TATA box-binding protein-like 1 is the target, and the binder is a minibinder of 67 residues.

Target sequence: MDADSDVALDILITNVVCVFRTRCHLNLRKIALEGANVIYKRDVGKVLMKLRKPRITATIWSSGKIICTGATSEEEAKGARRLARSLQKLGFQVIFTDFKVVNVLAVCNMPFEIRLPEFTKNNRPHASYEPELHPAVCYRIKSLRATLQIFSTGSITVTGPNVKAVATAVEQVYPFVFESRKEIL

Starting design: GRPFRVRDVGEIFSEEARDRLFDVHTLFAELMDALPAGDERGRSVLSAQRAAQVIEIVKEEQRRQAQ

Co-folded model of the target and the binder:
């Protein structure tokens, strides 16, 4: 039974969302015509651009607000500065400012299955479970601004404002999911 | 307690899989926030079509996790 092991469980960072501002107006049509790997969403007034190194996807508004997704660490998310340099090369007077990580998604697999109805009962009001609509328990930790989705297989997904928050959320929920683990007969 | 180790996923998950995990997690959070538990006014922000889409994504995720 691996539930009592001293072996560390991996918390895998699957997505980091960050934002920054360029402090200049951006001509979206020019970016779409002259940029690489660009999709212009004229109807909503934004451009989607994919970078390859780091591998991130940027959403660009004419105001100079930029949202980047797809990084797998906070360090890699800081590579969004390369996008600002690319915009400088297109002739925009970009200043890379106000960079912030705003959301992180992680996964962690428990080495045991979980009795979700019991877990939910024991963890009200933090836990919400509607199995006809969603097979996971939705568990919220307000102090961390974290949301966890807990599956009966032991799979857990978690979002929060930064890597520390998502890691702390998993660590805090662990004893409660452990108490509702399914025993192997 | 049990030790945990934070890792970036690297190449363990494809970019498409990571995007889907993010979308699925977010849609489920929206679904649970939109449920009118204790709200008897019958106000639902989730259309039947959106609810069906979420349910199909959930079923696919369950099948993938079982593998």
């Amino acid at each position: 039974m691996d539930a009592d092991s001293d072996v560390a469980l991996d918390i895998l960072i699957t997505n980091v969302v960050c934002v920054f501002r360029t402090r200049c107006h951006l001509n979206l049509r020019k970016i779409a015509l002259e940029g690489a790997n660009v999709i212009y969403k004229r109807d909503v007034g934004k451009v989607l651009m994919k970078l390859r190194k780091p591998r991130i996807t940027a959403t660009i508004w004419s105001s100079g607000k930029i949202i980047c997704t797809g990084a797998t660490s906070e360090e890699e998310a800081k590579g969004a500065r390369r996008l600002a340099r690319s915009l400088q090369k297109l002739g925009f007077q970009v200043i890379f400012t106000d960079f912030k990580v705003v959301n992180v998604l992680a996964v962690c697999n428990m080495p045991f299955e979980i009795r979700l109805p019991e877990f939910t009962k024991n963890n009200r009001p933090h836990a919400s479970y509607e199995p006809e609509l969603h097979p996971a328990v939705c568990y919220r930790i307000k102090s961390l601004r974290a949301t966890l989705q807990i599956f009966s297989t032991g799979s857990i997904t978690v979002t929060g404002p930064n890597v520390k928050a998502v890691a702390t959320a998993v660590e805090q929920v662990y004893p409660f999911v452990f108490e509702s683990r399914k025993e192997i007969l | 307690g049990r030790p945990f180790r934070v890792r970036d996923v690297g190449e363990i998950f494809s970019e498409e899989a990571r995007d889907r995990l993010f979308d699925v997690h977010t849609l489920f959070a929206e679904l649970m926030d939109a449920l009118p538990a204790g709200d008897e006014r019958g106000r639902s922000v989730l259309s039947a079509q959106r609810a069906a889409q979420v349910i199909e994504i959930v079923k696919e995720e369950q099948r993938r996790q079982a593998q």

No binding was measured for any design described here; every structure and every effect is a computed prediction.

## First mutant: V6P and F22M

The first mutant carried two edits to the starting design: V6P, in the binder's first strand, and F22M, in its first helix. It was expected to be a weaker binder, so the starting design remained the working design. Neither the starting design nor the mutant had a confidently predicted pose, which leaves no contacts to compare. One possible reason is general chemistry: proline lacks the backbone N-H that strands use for pairing. That is an inference, and F22M was changed at the same time, so the loss cannot be assigned to either edit.

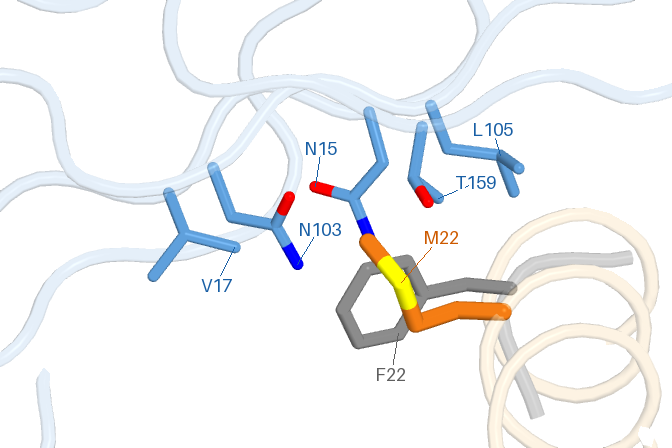
Close-up of F22M, with the old side chain in gray, the new one in orange and the target's Asn15, Val17, Asn103, Leu105 and Thr159 in blue. Only one of the repeated predictions is pictured each time, with dashes for its possible hydrogen bonds; the description keeps to bonds found in a majority of the models.

## Second mutant: R2I and R5N

R2I fell in the loop at the start of the binder, and R5N in the first strand. Together they were predicted to bind more tightly, and this mutant became the working design. It also had a pose that could be read. Ile2 rested against Leu9 and Tyr174 of the target, while Asn5 paired backbone to backbone with the target's Leu9 and Ile11. An uncharged, greasy side chain plausibly suits Leu9 and Tyr174 better than arginine does. The pairing at position 5 involves the backbone, so it says little about asparagine's side chain. The two edits came together, and their shares of the gain are unknown.

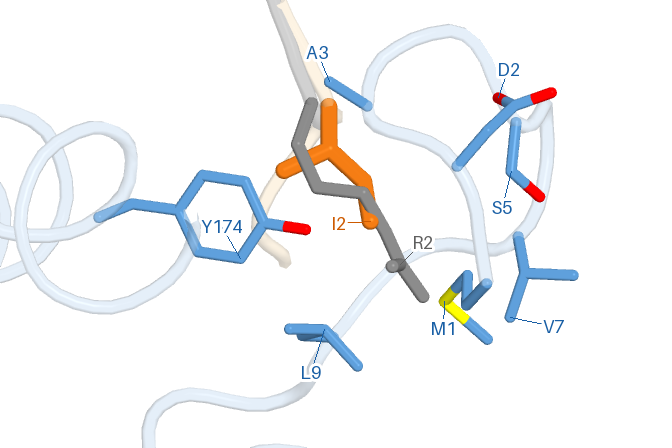
Close-up of R2I with the target's Met1, Asp2, Ala3, Ser5, Val7, Leu9 and Tyr174.

## Third mutant: D8P

A single edit, D8P, sat at the end of the first strand. Predicted binding was far stronger, and the mutant became the new working design. Asp8 had packed against the target's Thr72; Pro8 packed against both Thr72 and Ser73. The pose shifted as well. The backbone of Gly10 gained a hydrogen bond to Thr72, and Glu15 gained a salt bridge with the target's Arg55, though binder Arg18 now lay close to that same positive charge. In exchange, Phe13 lost its packing on Thr14 and Val107, and Arg18 lost a side-chain hydrogen bond to the backbone of Thr14. The likely benefit is that proline places a compact, uncharged surface where a charged aspartate had been, but the shift in pose may matter as much.

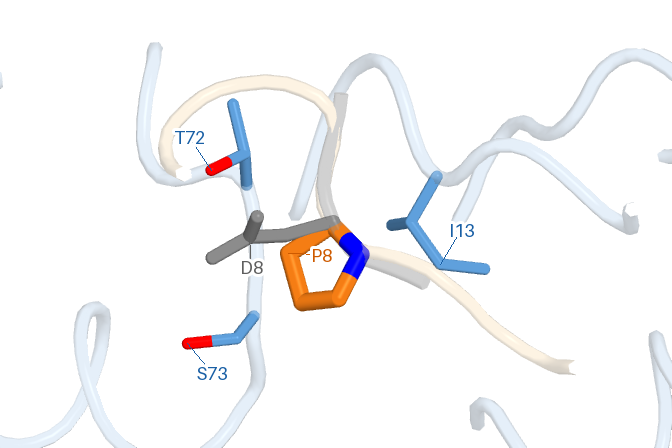
Close-up of D8P with the target's Ile13, Thr72 and Ser73.

## Fourth mutant: I2R and T26V

I2R returned arginine to the first loop, and T26V changed a residue in the first helix. The pair was predicted to be neutral, and the working design was kept. Ile2 had packed on Leu9 and Tyr174. Arg2 still packed there, added Ser5, and formed side-chain hydrogen bonds to Tyr174 and to the backbone of Ser5 and Val7. Thr26 had made no lasting contact, whereas Val26 lightly touched the target's Thr57 and Thr69. Arginine's new polar contacts may have made up for the loss of a greasy side chain, which would mean that position 2 accepts more than one chemistry.

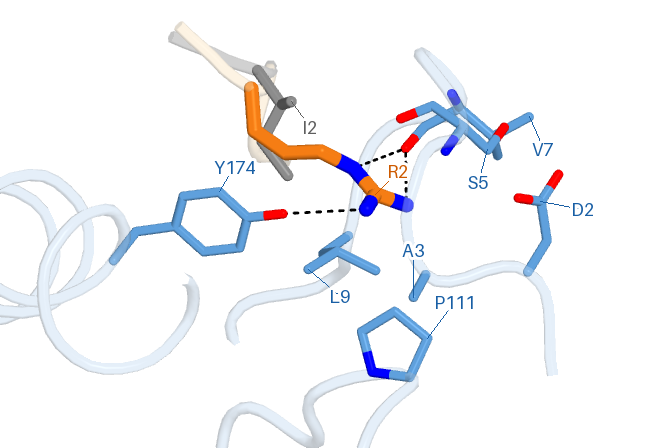
Close-up of I2R with the target's Asp2, Ala3, Ser5, Val7, Leu9, Pro111 and Tyr174.

## Fifth mutant: T26V and R41I

T26V appeared again, now beside R41I in the second helix. Predicted binding was essentially unchanged, and the working design stayed in place. Arg41 had formed a salt bridge with the target's Glu130 and packed on Leu133; Ile41 kept just a light touch on Leu133. Elsewhere, Phe22 gained packing on Arg55, Asp33 a salt bridge with Lys46, and Ile55 packing on Val107. These gains may have offset the lost charge pair, although the contacts cannot prove it.

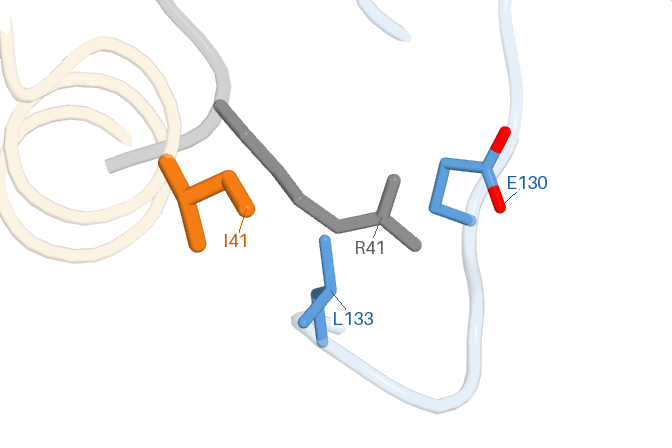
Close-up of R41I with the target's Glu130 and Leu133.

## Sixth mutant: A37K

A37K lay in the loop between the binder's two helices. The edit was predicted to be neutral and was not carried forward. Neither Ala37 nor Lys37 made a lasting contact with the target. A side chain that does not meet the target has little direct means of changing binding, even when it gains a charge.

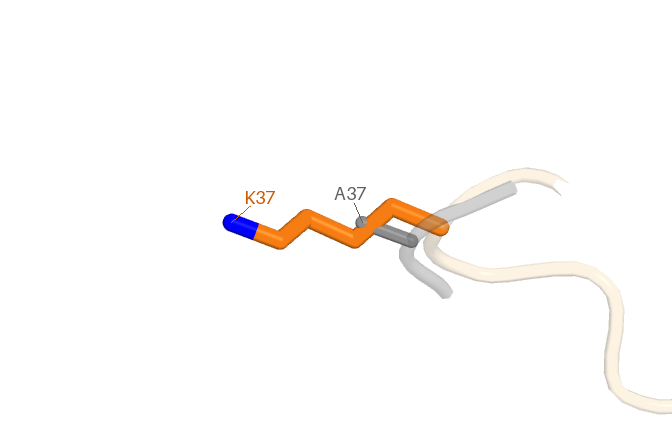
Close-up of A37K, with no target residue close enough to be drawn.

## Seventh mutant: S47A

S47A removed a hydroxyl group from the second helix. This mutant was expected to bind about as well as the working design, which was retained. Ser47 and Ala47 each made a slight contact with the target's Gln149. Since that contact did not change, the serine hydroxyl probably contributed little.

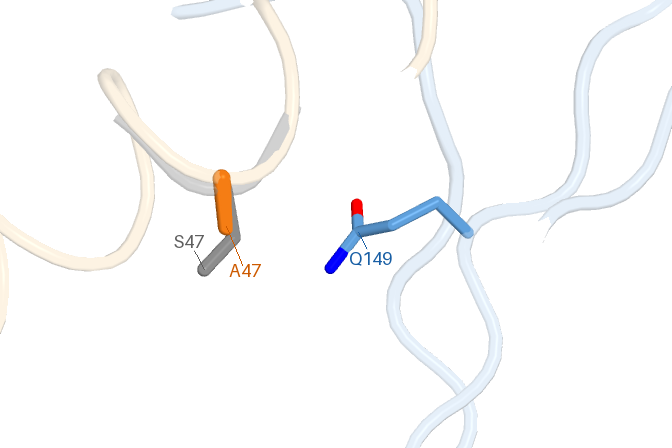
Close-up of S47A with the target's Gln149.

## Eighth mutant: P8N and G10K

Both edits, P8N and G10K, fell where the first strand runs into the following loop. The mutant was predicted to bind far more weakly, and the working design stood. Pro8 had packed on Thr72 and Ser73, and the backbone of Gly10 had hydrogen-bonded to Thr72. With both residues changed, the pose was no longer confident, so no replacement contacts can be described. The edits put polar side chains in place of a compact proline and of a glycine, which has no side chain at all; that added bulk and polarity may be poorly tolerated here. Which edit did more harm cannot be told.

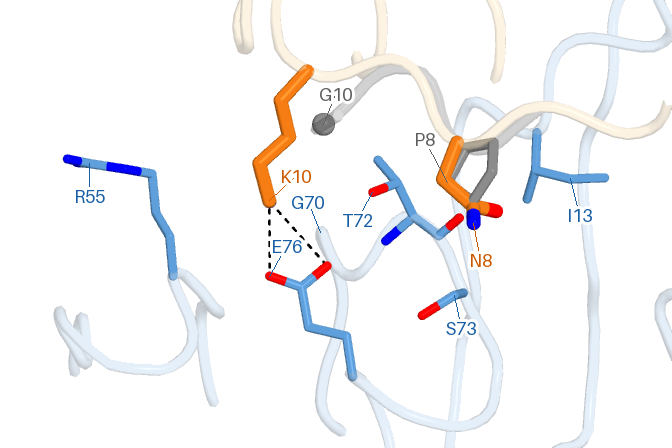
Close-up of P8N and G10K with the target's Ile13, Arg55, Gly70, Thr72, Ser73 and Glu76.

## Ninth mutant: V54N and I55Y

V54N and I55Y changed neighboring residues in the second helix. Predicted binding was far weaker, and the mutant was set aside. Val54 had packed on the target's Thr14; Asn54 packed on Thr14 and Leu105 and hydrogen-bonded to Thr14. Ile55 had packed on Phe151, Ser155 and Thr157, but Tyr55 kept only Ser155. Phe22 gained packing on Arg55, Asp23 a salt bridge with Lys50, and Thr26 a hydrogen bond to Thr57. Lost were hydrogen bonds from His25 to Thr14, Ser44 to His134 and Lys59 to Ser155. Tyrosine is bulkier than isoleucine and may fit this surface badly, but the damage could also owe something to Asn54.

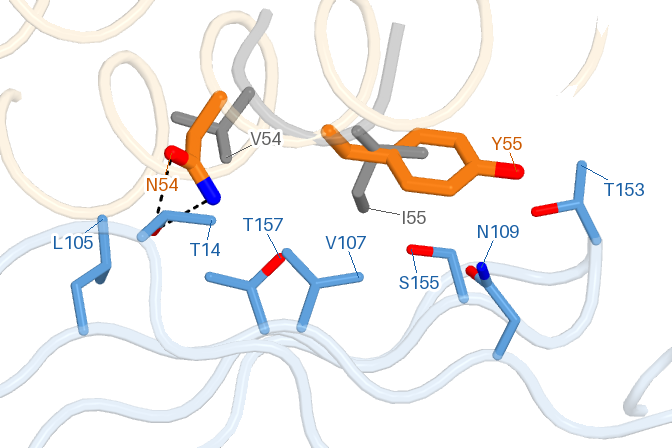
Close-up of I55Y and V54N with the target's Thr14, Leu105, Val107, Asn109, Thr153, Ser155 and Thr157.

## Tenth mutant: R18M and L21M

R18M and L21M both placed methionine in the first helix. The outcome was predicted to be neutral, leaving the working design as it was. Arg18 had formed a salt bridge with the target's Glu76 while packing on Arg55, a residue of like charge. Met18 lightly touched Arg55 and Thr72. At position 21, leucine and methionine both packed on Thr14. Phe22 gained packing on Arg55, His25 a side-chain hydrogen bond to the backbone of Thr14, and Thr26 a hydrogen bond to Thr57. Removing arginine's charge gave up an attraction and a repulsion together, which may explain the balance.

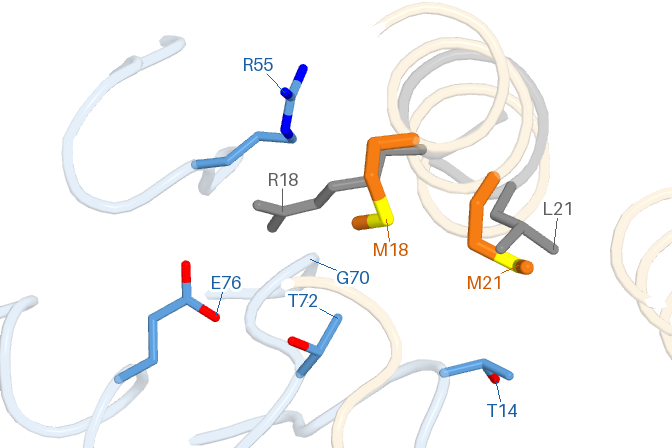
Close-up of R18M and L21M with the target's Thr14, Arg55, Gly70, Thr72 and Glu76.

## Eleventh mutant: D19E

D19E lengthened an acidic side chain in the first helix. It made no clear difference to predicted binding, and the edit was not adopted. Asp19 and Glu19 both formed a salt bridge with the target's Arg55. Phe22 gained packing on Arg55, Thr26 a hydrogen bond to Thr57, and Asp33 a salt bridge with Lys46, while Arg18 lost its packing on Arg55. The simplest reading is that the negative charge matters more than the length of the side chain carrying it.

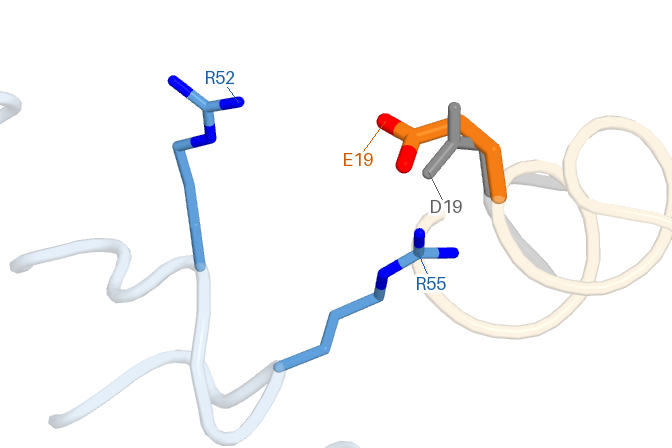
Close-up of D19E with the target's Arg52 and Arg55.

## Twelfth mutant: A48G

A48G took a methyl group from the second helix. The mutant was predicted to be on a par with the working design, which was kept. Ala48 had packed on the target's His134; Gly48 made slight contact with Gln149 and Phe151 instead. A single methyl group is small, and its contact with His134 probably added little.

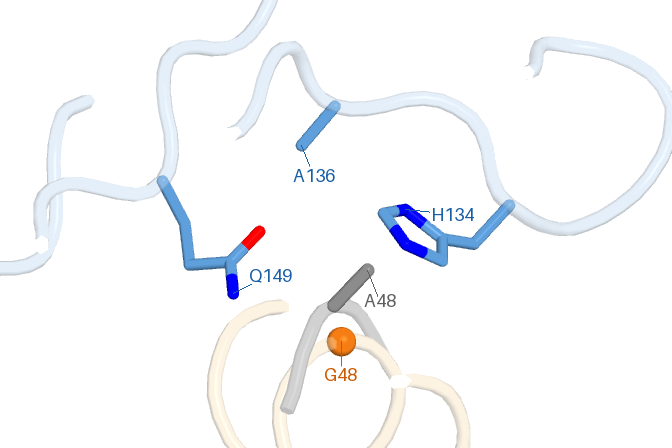
Close-up of A48G with the target's His134, Ala136 and Gln149.

## Thirteenth mutant: L21Y

L21Y introduced an aromatic residue into the first helix. It was predicted to be deleterious, and the working design remained. Leu21 and Tyr21 both packed on the target's Thr14. Ile55 gained packing on Val107, but His25 lost its hydrogen bond to Thr14. Tyrosine's greater bulk may have disturbed this neighborhood; methionine, closer to leucine in size, had been tolerated at the same position alongside R18M.

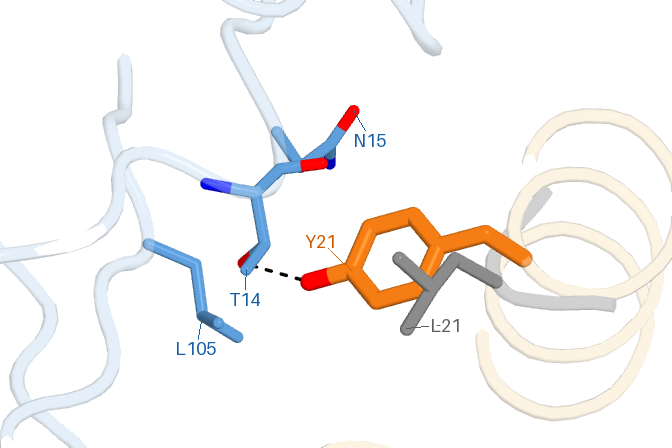
Close-up of L21Y with the target's Thr14, Asn15 and Leu105.

## Fourteenth mutant: A52F

A52F exchanged a small residue in the second helix for a large aromatic one. Predicted binding held steady, and the edit was not carried forward. Both Ala52 and Phe52 packed on the target's Phe151, and Ile55 gained packing on Val107. An aromatic side chain is chemically at home beside phenylalanine, yet the contacts do not show why the extra surface brought no gain.

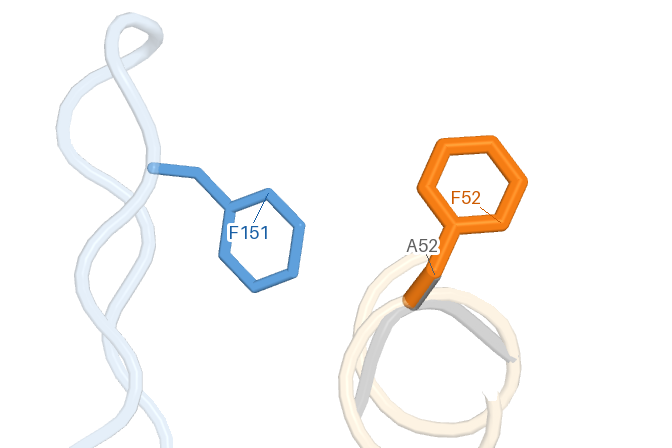
Close-up of A52F with the target's Phe151.

## Fifteenth mutant: F22L and A51V

F22L changed the first helix and A51V the second. The pair was expected to be neutral, and the working design continued unchanged. Phe22 had packed on Thr57 and Gly70; Leu22 packed on Lys50, Arg55 and Ile56. Ala51 had packed on Gln149, Phe151 and Thr157, and Val51 kept the last two. Asp23 gained a salt bridge with Lys50, and Thr26 both packed on and hydrogen-bonded to Thr57. Leu21 lost its packing on Thr14, while His25 lost its hydrogen bond to Thr14 and its packing on Leu105. Both edits kept a nonpolar side chain, which may be why the exchange of contacts came out even.

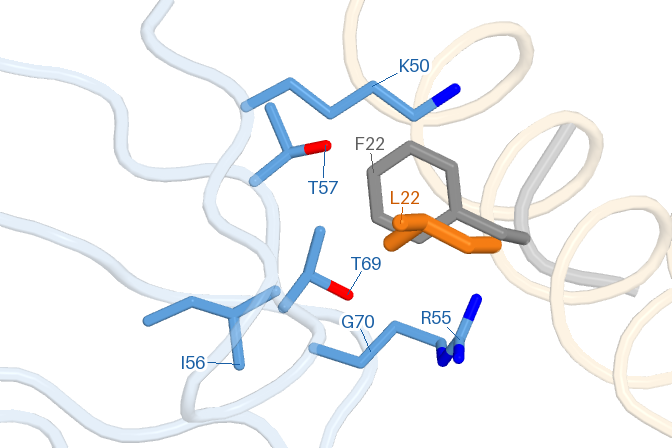
Close-up of F22L with the target's Lys50, Arg55, Ile56, Thr57, Thr69 and Gly70.

## Sixteenth mutant: I2T and A48K

I2T altered the first loop, and A48K the second helix. This mutant was expected to be a far weaker binder, and the working design was retained. Thr2 still packed on Leu9 and Tyr174 and added a side-chain hydrogen bond to the backbone of Ala3. Ala48 had packed on His134, but Lys48 made no lasting contact. The pose shifted: Arg7 exchanged packing on Asp10 for Leu12, Arg18 gained packing on Thr14 and a side-chain hydrogen bond to its backbone, Pro8 lost Ser73, and Val9 lost Thr72. Losing His134 is not a sufficient explanation, because A48G lost it without harm. Lysine's length and charge may be the problem, though I2T cannot be cleared.

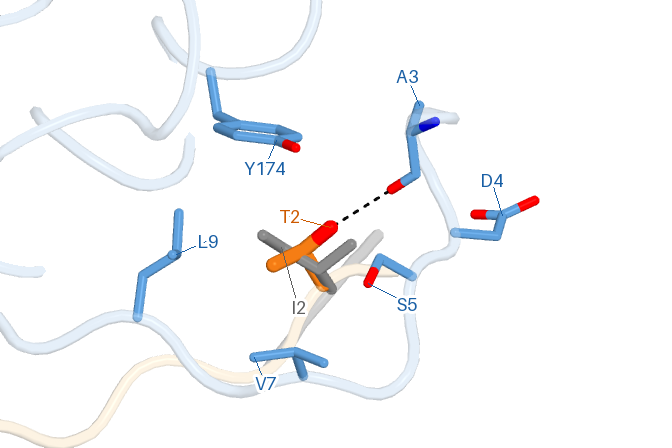
Close-up of I2T with the target's Ala3, Asp4, Ser5, Val7, Leu9 and Tyr174.

## Seventeenth mutant: I12N and R18H

I12N sat in the loop before the first helix, and R18H within that helix. Predicted binding was much weaker, and neither edit was kept. Ile12 had lightly touched the target's Leu12; Asn12 made no lasting contact. His18 still packed on Arg55 but lacked arginine's salt bridge with Glu76. Pro8 lost Ser73, Gly10 its backbone hydrogen bond to Thr72, and Leu21 its packing on Thr14. R18M had also given up the salt bridge without a predicted penalty, so suspicion leans toward placing polar asparagine at position 12, but the pair does not settle it.

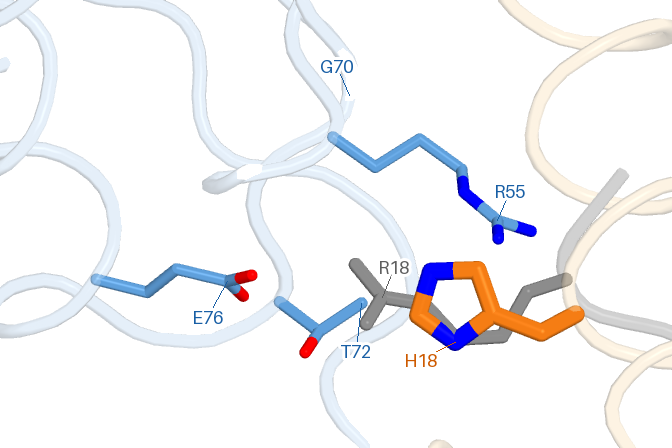
Close-up of R18H with the target's Arg55, Gly70, Thr72 and Glu76.

## Eighteenth mutant: A48S

A48S added a hydroxyl group to the second helix. It was predicted to be neutral, and the working design was left as it stood. Ala48 and Ser48 both packed on the target's His134. Serine is nearly as small as alanine, which fits the unchanged contact.

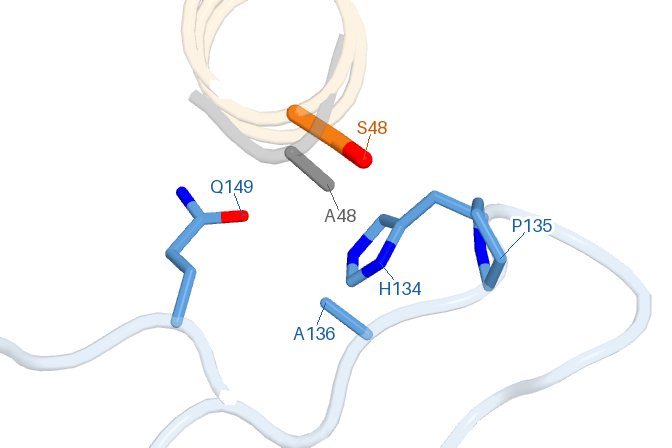
Close-up of A48S with the target's His134, Pro135, Ala136 and Gln149.

## The best design and its lessons

The best design overall was the third mutant, which joined D8P to the earlier R2I and R5N. It was predicted to bind far more strongly than the starting design.

Final design: GIPFNVRPVGEIFSEEARDRLFDVHTLFAELMDALPAGDERGRSVLSAQRAAQVIEIVKEEQRRQAQ

The predictions favor a binder whose first strand pairs with the target's strand from Leu9 to Ile13. Pro3, Asn5, Arg7 and Val9 make those backbone bonds, while Phe4 packs among Leu9, Ile11, Cys108, Val170 and Tyr174. Phe4 was never varied, so its importance is inferred from contacts alone. Position 2 accepted isoleucine or arginine; threonine appeared only in a poor pair.

Where the strand ends, proline at position 8 has the clearest support, and glycine at 10 looks worth keeping beside Thr72. Polar replacements at 8 and 10 together were strongly disfavored. Asparagine at 12 is also suspect, though it was tested only with R18H.

On the first helix, an acidic residue at 19 suits Arg55, and Glu15 appears to serve the same charge. Position 21 favors leucine or methionine over tyrosine. Position 18 does not seem to require arginine.

The second helix calls for nonpolar side chains at 51, 52 and 55, facing Phe151 and its neighbors. Ile55 is the safer choice over tyrosine, although that edit was tested only with V54N. Position 48 tolerated glycine, alanine and serine, while lysine is best avoided until tested alone. Positions 37 and 47 offered little leverage.

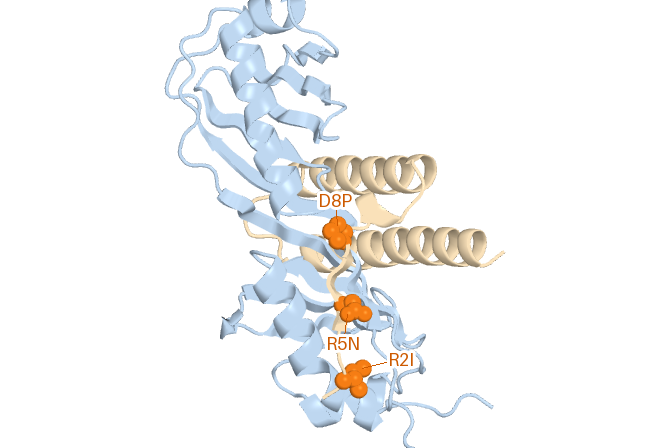
The whole final complex, with the target in pale blue, the binder in pale orange and the side chains that differ from the starting design as orange spheres.